# Mutating an antibody Fv against Pseudomonas McjB

The target is the Microcin J25-processing protein McjB C-terminal domain-containing protein from Pseudomonas, possibly a single domain of it.

Target sequence: MLDISAVILKSKLGRTRKDAQVDTCSVFAAALYDFLIDRGIPTKMVTAVKKGLGAWAHAVVEVDGRYFDSLGEFSISTYRDRARIHPSVNIDVSYVPDTRADCFEEEFIEMYNFYLRMLNKAVA

Starting Fv, numbered sequentially along each chain: VH: QVQLQESGPGLVEPSGTLSLTCAVSGGSSSGNSFWTWVRQTPGTGLEWIGEINHRGYPTYNPSLKSRVTISVDKSKNQFSLKLSSVIAADTAAYYCAREEYSPDYGDYWGQGTLVTVSS VL: DIQMTQSPSSLSASVGDRVSITCRASQNVYSDVNWYQQKPGKAPKLLINAYKSRPSGVPSRVSGSGSGTDFTLTISSLQSEDFATYYCQQIYGARSTFGQGTKVEIK

Predicted starting complex, target first:
Amino acid sequence: MLDISAVILKSKLGRTRKDAQVDTCSVFAAALYDFLIDRGIPTKMVTAVKKGLGAWAHAVVEVDGRYFDSLGEFSISTYRDRARIHPSVNIDVSYVPDTRADCFEEEFIEMYNFYLRMLNKAVA
Amino acid sequence: QVQLQESGPGLVEPSGTLSLTCAVSGGSSSGNSFWTWVRQTPGTGLEWIGEINHRGYPTYNPSLKSRVTISVDKSKNQFSLKLSSVIAADTAAYYCAREEYSPDYGDYWGQGTLVTVSS
Amino acid sequence: DIQMTQSPSSLSASVGDRVSITCRASQNVYSDVNWYQQKPGKAPKLLINAYKSRPSGVPSRVSGSGSGTDFTLTISSLQSEDFATYYCQQIYGARSTFGQGTKVEIK
């Protein structure tokens, strides 16, 4: 029913605000999680972990086996495309459960509200 | 139809606390609302004070942040404003507003209430 | 904070005139600008919604345009009920801000 990728893209958060992709990806994921839960969509918070050279951790949400961040649907395939990684390079990404136990220090509440409002605007 | 009504004391002593409540009636309850306080004077026009979402997370105007608290009481379908250490410049008409996003976008305002900070 | 600067501060016009009110944002707010009408003793009323839909009861003679930093509210043929004060509001930033207002008076 709800096209999650379309909502995310219409919010423009990932395309106009690098913060939602890098520095505050967990705050975006928390806002997206709450946005979806409020609409009755079963959702989980998940950390995508890339191992090896250039390792990173990236907060996403999972809905029905699909993963989402501020640029829309997230997968090894979309990450490879976004990062322009040559097909011969091995990419080792795993997904581990995450919780909101680390959510909102006071300094992040404003950003959370902003992300949530923009998601709400995208469905309006 | 959604209706909002501000209530609270219309007169507050300097250095005291301004305390207002906004009651919401006559509409659908929504889990994706933002509730907002705005004030207005003839000299300053409309000034956004802050907001709170249905989960209780507020955002405040930086110029007021040290003195303002917004909270929600879901059981009474009400939200409140407290502004501490008031001065004459806080004399204004205070409005509450509610923004809803589904099924259709809605922007609802109370009628406003005048609060005067005496001398 | 994102500042919204309206011009003019006031204008005088007659029924039937075309009027335009401008609002300039201190930074790019894309298309995320609302316009409100306010009559004395009343709460502001939303006229132009940044989210695409026209609120119930807003006549087609009232329109908004612009993107980026420059925005315009236009009333194509002024009516007696249009004499009021108009405000723009940016809703792009986490902390919303209003323009200082434009009073439209009868000539």

All structures and outcomes here are computed predictions, not measurements.

## CDR-H2 and the light-chain loops

The first mutant changes N to I at heavy-chain position 53 and S to Y at light-chain position 96. The asparagine hydrogen-bonds to target N113, while the serine has no stable contact. The modelled interface deteriorates sharply, and no reliable binding geometry emerges. Isoleucine's side chain cannot hydrogen-bond, a plausible cause, though either mutation could be responsible.

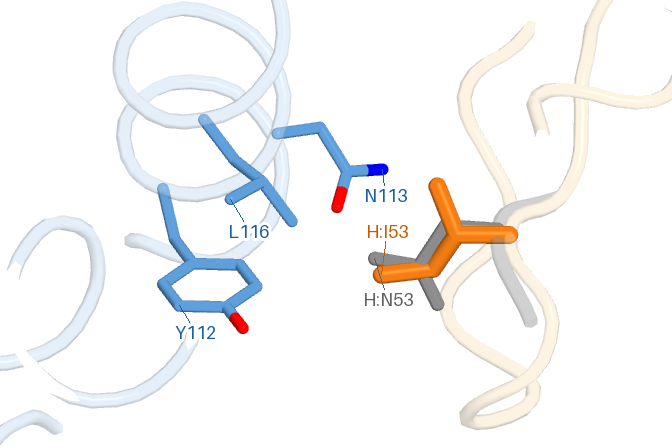
Heavy-chain N to I at position 53 near target N113, with the old side chain gray, the new one orange and target residues blue. Throughout, dashed lines are the polar contacts of just the one model drawn; only those that persist from model to model count as bonds in the text.

Next come E to K at heavy-chain position 99, which grazes target R117, and Y to E at light-chain position 30, which rests against target T16. The calculation disfavors the pair and cannot place the antibody confidently. A lysine near that arginine may be repelled.

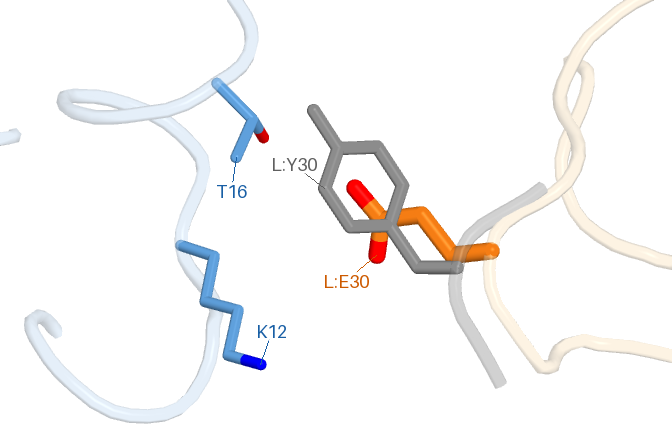
Light-chain Y to E at position 30, with target K12 and T16.

Y to E at light-chain position 30 returns, with S to T at heavy-chain position 102 and A to I at light-chain position 94. The serine has no lasting contact; the alanine touches target E110 and F114 and makes a backbone hydrogen bond to R117. Predicted binding is essentially unchanged, so the starting design remains the template. The glutamate pairs with target K12, the isoleucine adds M111, and the threonine brushes R39 and V123. Tolerance of the glutamate casts suspicion on the previous mutant's lysine.

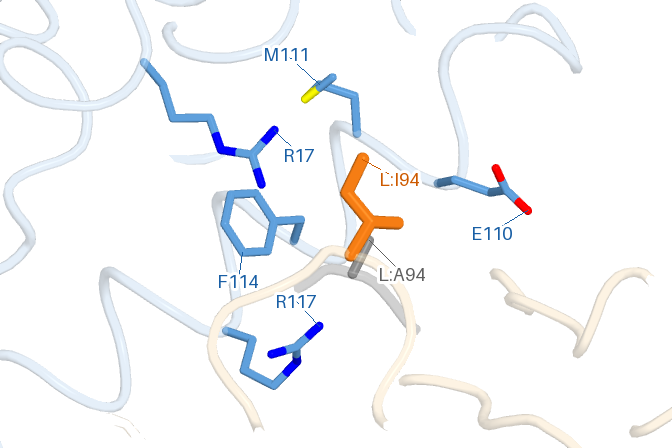
Light-chain A to I at position 94, with target E110, M111, F114 and R117.

Another mutant carries only S to T at heavy-chain position 102 and A to I at light-chain position 94. Again the modelled interface holds level. The isoleucine still reaches target M111, though its backbone bond to R117 is absent. Since omitting the glutamate matters little, its salt bridge apparently offers no net advantage.

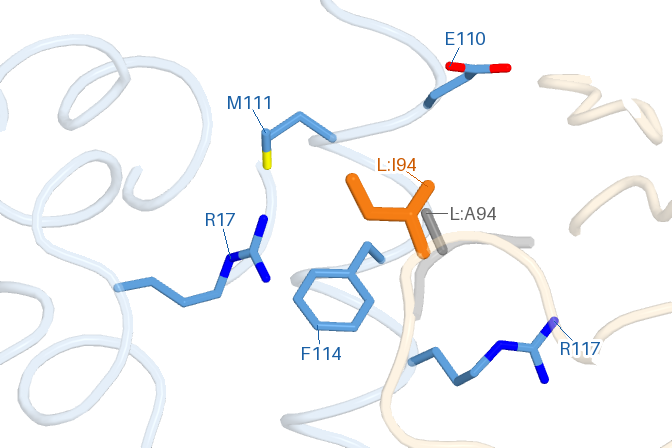
Light-chain A to I at position 94, beside target M111 and F114.

## CDR-H1, CDR-H3 and CDR-L3

The heavy chain now takes G to R at position 31, which has no regular contact, and Y to R at position 105, which lies against target A124. Predicted binding is reduced. With no dependable model of the complex, the cause stays unclear.

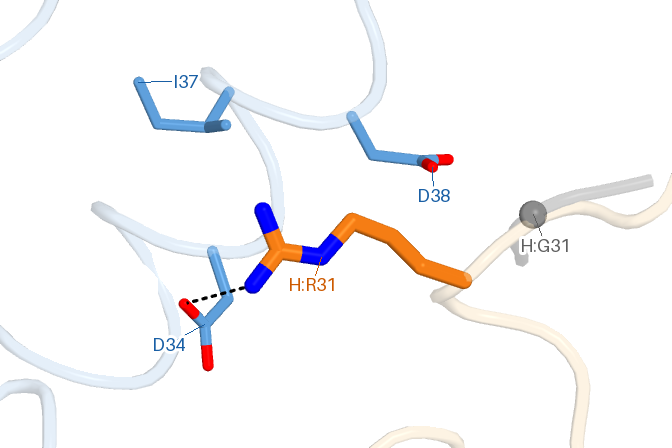
Heavy-chain G to R at position 31, with target D34, I37 and D38.

In the light chain, I to T at position 91 joins S to Y at position 96. The isoleucine leans on target K121 and bonds to it through the backbone; the serine is unengaged. The modelled interface improves, and this mutant becomes the template. Threonine keeps the backbone bond and adds a hydrogen bond to target K121, while tyrosine lies along R117 and hydrogen-bonds to it. Light-chain D32 also gains a salt bridge to target K12. Both new hydroxyls plausibly suit these basic residues, and the first mutant's setback now points more toward heavy-chain position 53.

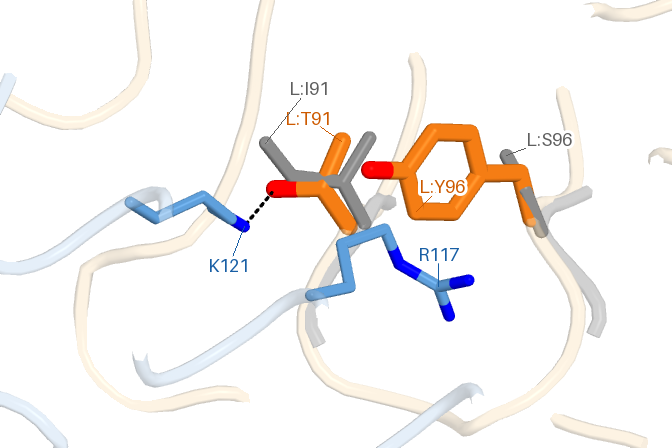
Light-chain I to T at position 91 and S to Y at position 96, with target R117 and K121.

## The heavy-chain loops and light-chain position 96

The next heavy-chain mutations are N to I at position 32 and T to Q at position 59. The asparagine skims target R39 and N120; the threonine contacts E110 and hydrogen-bonds to N113. The calculation strongly disfavors this mutant, leaving its placement uncertain. Glutamine may be too long to preserve the bond to target N113, but the isoleucine could also be at fault.

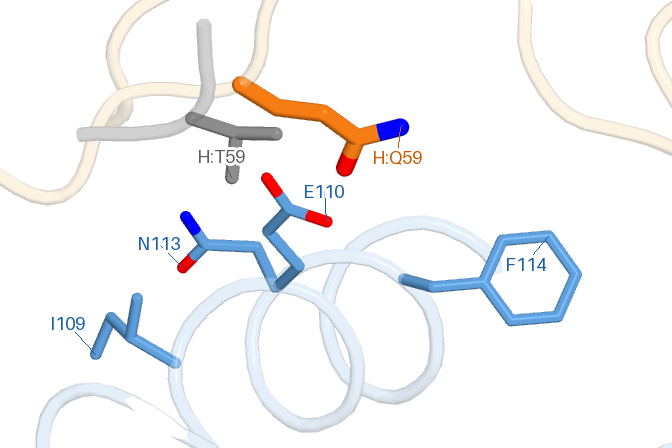
Heavy-chain T to Q at position 59, with target E110 and N113.

Also in the heavy chain, R to P at position 55 is paired with Y to H at position 101. The arginine forms salt bridges with target D34 and D38, and the tyrosine covers N120 and K121. Predicted binding is greatly reduced. Proline contacts target F104 and Y112 instead, and histidine retains only N120. Lost charge pairing and poorer coverage of target K121 probably outweigh the contacts gained.

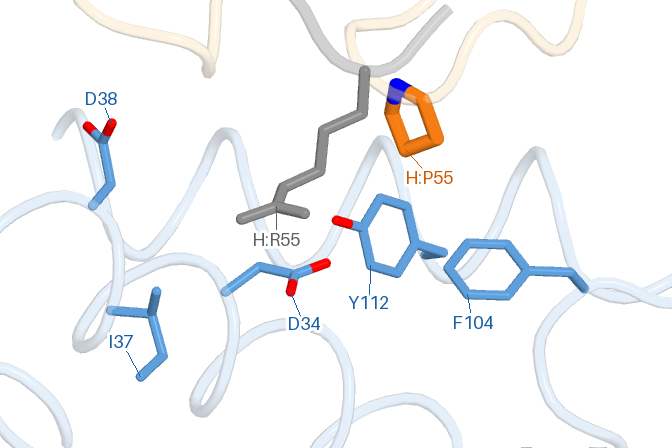
Heavy-chain R to P at position 55, with target D34, D38, F104 and Y112.

P to T at heavy-chain position 58 accompanies Y to F at light-chain position 96. The proline lightly touches target I109 and N113, and the tyrosine holds R117. The modelled interface deteriorates badly, with no trustworthy arrangement. Phenylalanine lacks the hydrogen-bonding hydroxyl, but removing proline may also loosen CDR-H2.

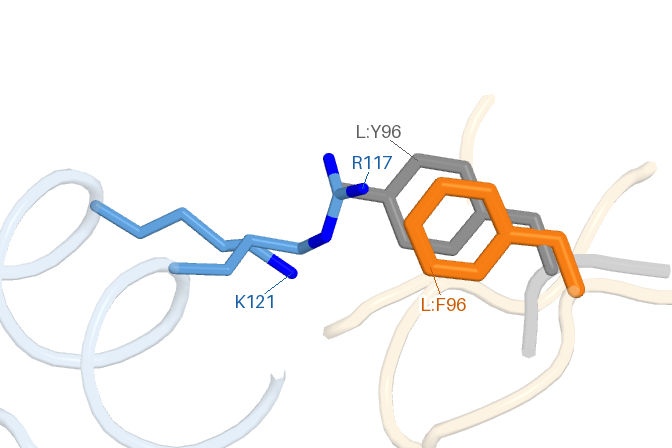
Light-chain Y to F at position 96, with target R117 and K121.

Y to Q at heavy-chain position 101 and Y to S at light-chain position 96 replace the rings against target N120, K121 and R117. This combination is disfavored by the calculation. Glutamine keeps only target N120, and serine makes no persistent contact. Both tyrosines may supply useful reach and surface, though their contributions are not separated.

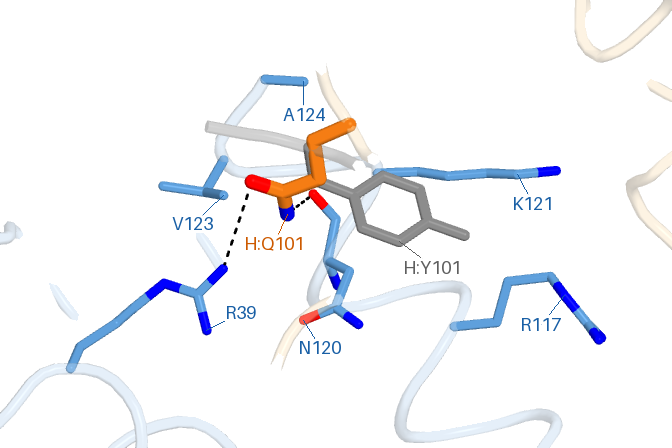
Heavy-chain Y to Q at position 101, with target N120 and K121.

G to R at heavy-chain position 31, now just brushing target D38, is combined with Y to I at heavy-chain position 57. That tyrosine nestles against target F104, I109 and Y112, with a backbone bond to N113. Predicted binding is reduced. Yet isoleucine keeps the same partners, and arginine contacts target D38 and hydrogen-bonds to the I37 backbone. The contacts do not explain the decline, although both mutants carrying this arginine lose ground.

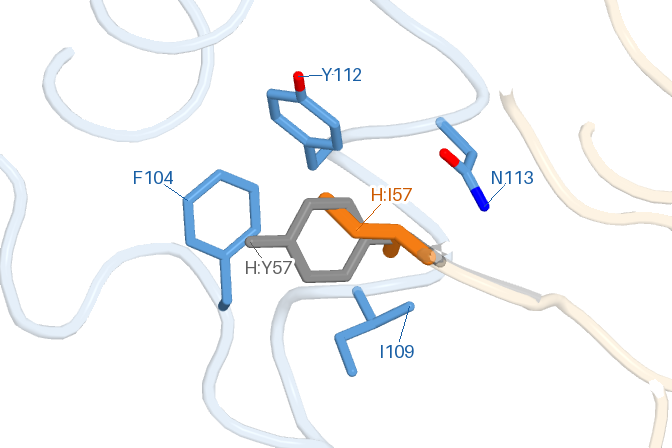
Heavy-chain Y to I at position 57, with target F104, I109, Y112 and N113.

## Around target E110 and the D34–R39 edge

The light chain receives A to I at position 94, beside target E110 and F114, and R to Y at position 95, which forms a salt bridge with E110. The calculation favors this mutant, making it the template. Isoleucine keeps target F114 and the backbone bond to R117, while tyrosine rests against E110 and hydrogen-bonds to it. Heavy-chain K65 now pairs with target E110, perhaps replacing the arginine's charge. Earlier mutants with the isoleucine were neutral, so the tyrosine is the likelier contributor, though it is not tested alone.

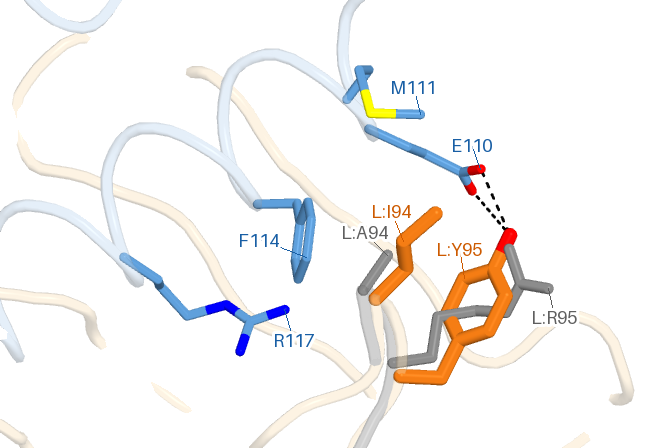
Light-chain A to I at position 94 and R to Y at position 95, with target E110 and F114.

In the heavy chain, N to S at position 32 comes with S to T at position 102. The asparagine grazes target D38, R39 and N120, and the original serine only R39. Predicted binding is about the same, and the template stays. The new serine contacts target D38 and hydrogen-bonds to N120, while threonine settles against R39. These closer contacts bring no evident benefit.

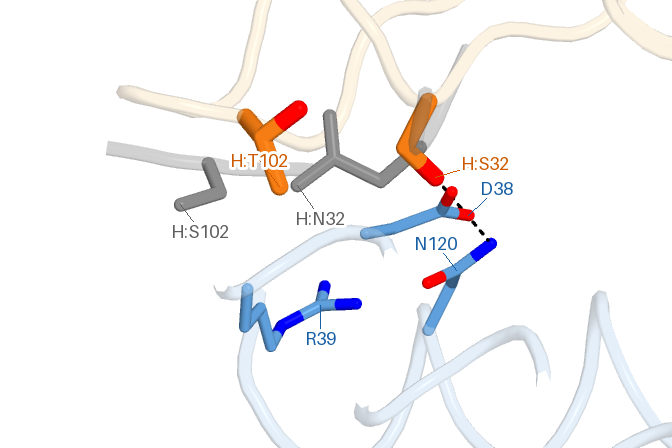
Heavy-chain N to S at position 32 and S to T at position 102, with target D38, R39 and N120.

T to L at heavy-chain position 59 is tried with Y to H at light-chain position 92. The threonine contacts target E110 and bonds to N113, and the tyrosine now sits against M118. The modelled interface deteriorates. Leucine keeps target E110 but loses the hydrogen bond, and histidine merely skims T16 and F114. As with the earlier glutamine, losing threonine's short polar side chain may matter.

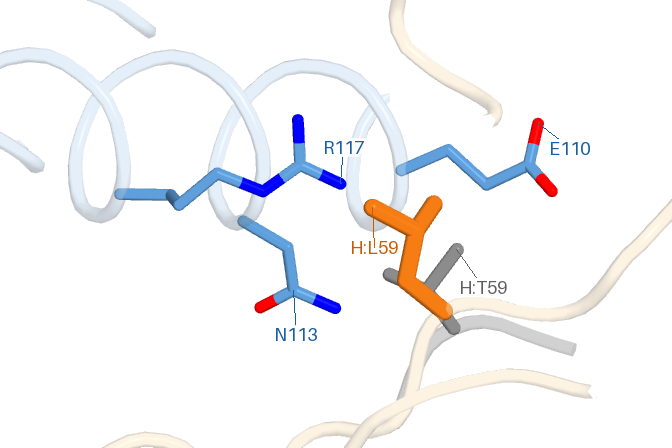
Heavy-chain T to L at position 59, with target E110 and N113.

The next mutant combines S to I at heavy-chain position 29, R to K at heavy-chain position 55 and V to I at light-chain position 29. Only the arginine engages the target, at D34 and D38. Predicted binding is improved, and all three mutations enter the template. Lysine keeps the salt bridge to target D34, which proline lost, and neither isoleucine makes a stable contact. Heavy-chain N32 gains contact with target D38 and L116 and a backbone bond to N120. CDR-H1 may be better seated, but no single mutation can be credited.

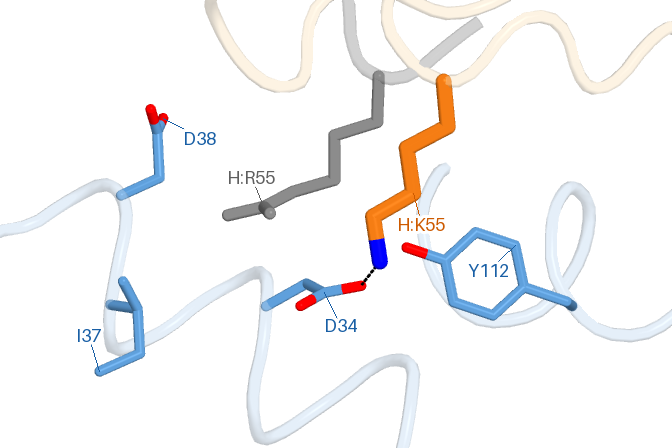
Heavy-chain R to K at position 55, with target D34 and D38.

## What the target wants

That mutant is the best overall. The calculation strongly favors it over the starting Fv, although its modelled interface is only moderately confident.

Final sequence: VH: QVQLQESGPGLVEPSGTLSLTCAVSGGSISGNSFWTWVRQTPGTGLEWIGEINHKGYPTYNPSLKSRVTISVDKSKNQFSLKLSSVIAADTAAYYCAREEYSPDYGDYWGQGTLVTVSS VL: DIQMTQSPSSLSASVGDRVSITCRASQNIYSDVNWYQQKPGKAPKLLINAYKSRPSGVPSRVSGSGSGTDFTLTISSLQSEDFATYYCQQTYGIYYTFGQGTKVEIK

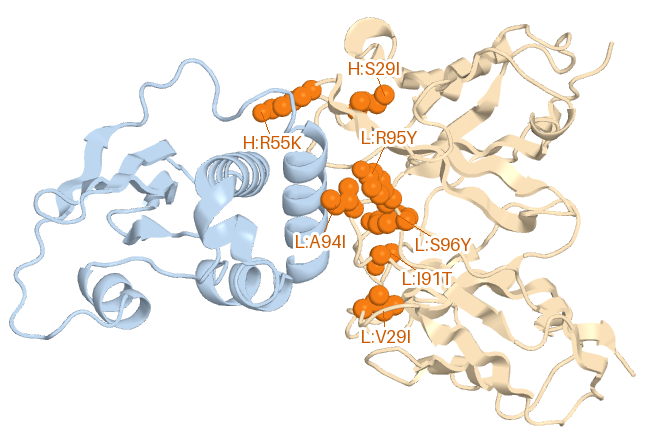
The final complex, with the target pale blue, the binder pale orange and side chains that differ from the start as orange spheres.

The predictions favor polar and aromatic partners along the target helix from E110 to K121. Light-chain T91 hydrogen-bonds to target K121, Y95 to E110 and Y96 to R117, while light-chain I94 gives F114 a hydrophobic neighbor. Heavy-chain N53 and T59 supply short polar side chains for target N113, and heavy-chain E51 counters the charge of R117. Heavy-chain F34, Y57 and Y101 contribute broad rings, and heavy-chain K55 offers a positive charge to target D34.

The predictions argue against removing the hydrogen bonds to target N113, replacing heavy-chain Y57, Y101 or P58 or light-chain Y96, or putting proline at heavy-chain position 55. Added positive charge at heavy-chain positions 31, 99 and 105 also accompanies weaker predicted binding. Because mutations come in groups, these preferences remain inferences.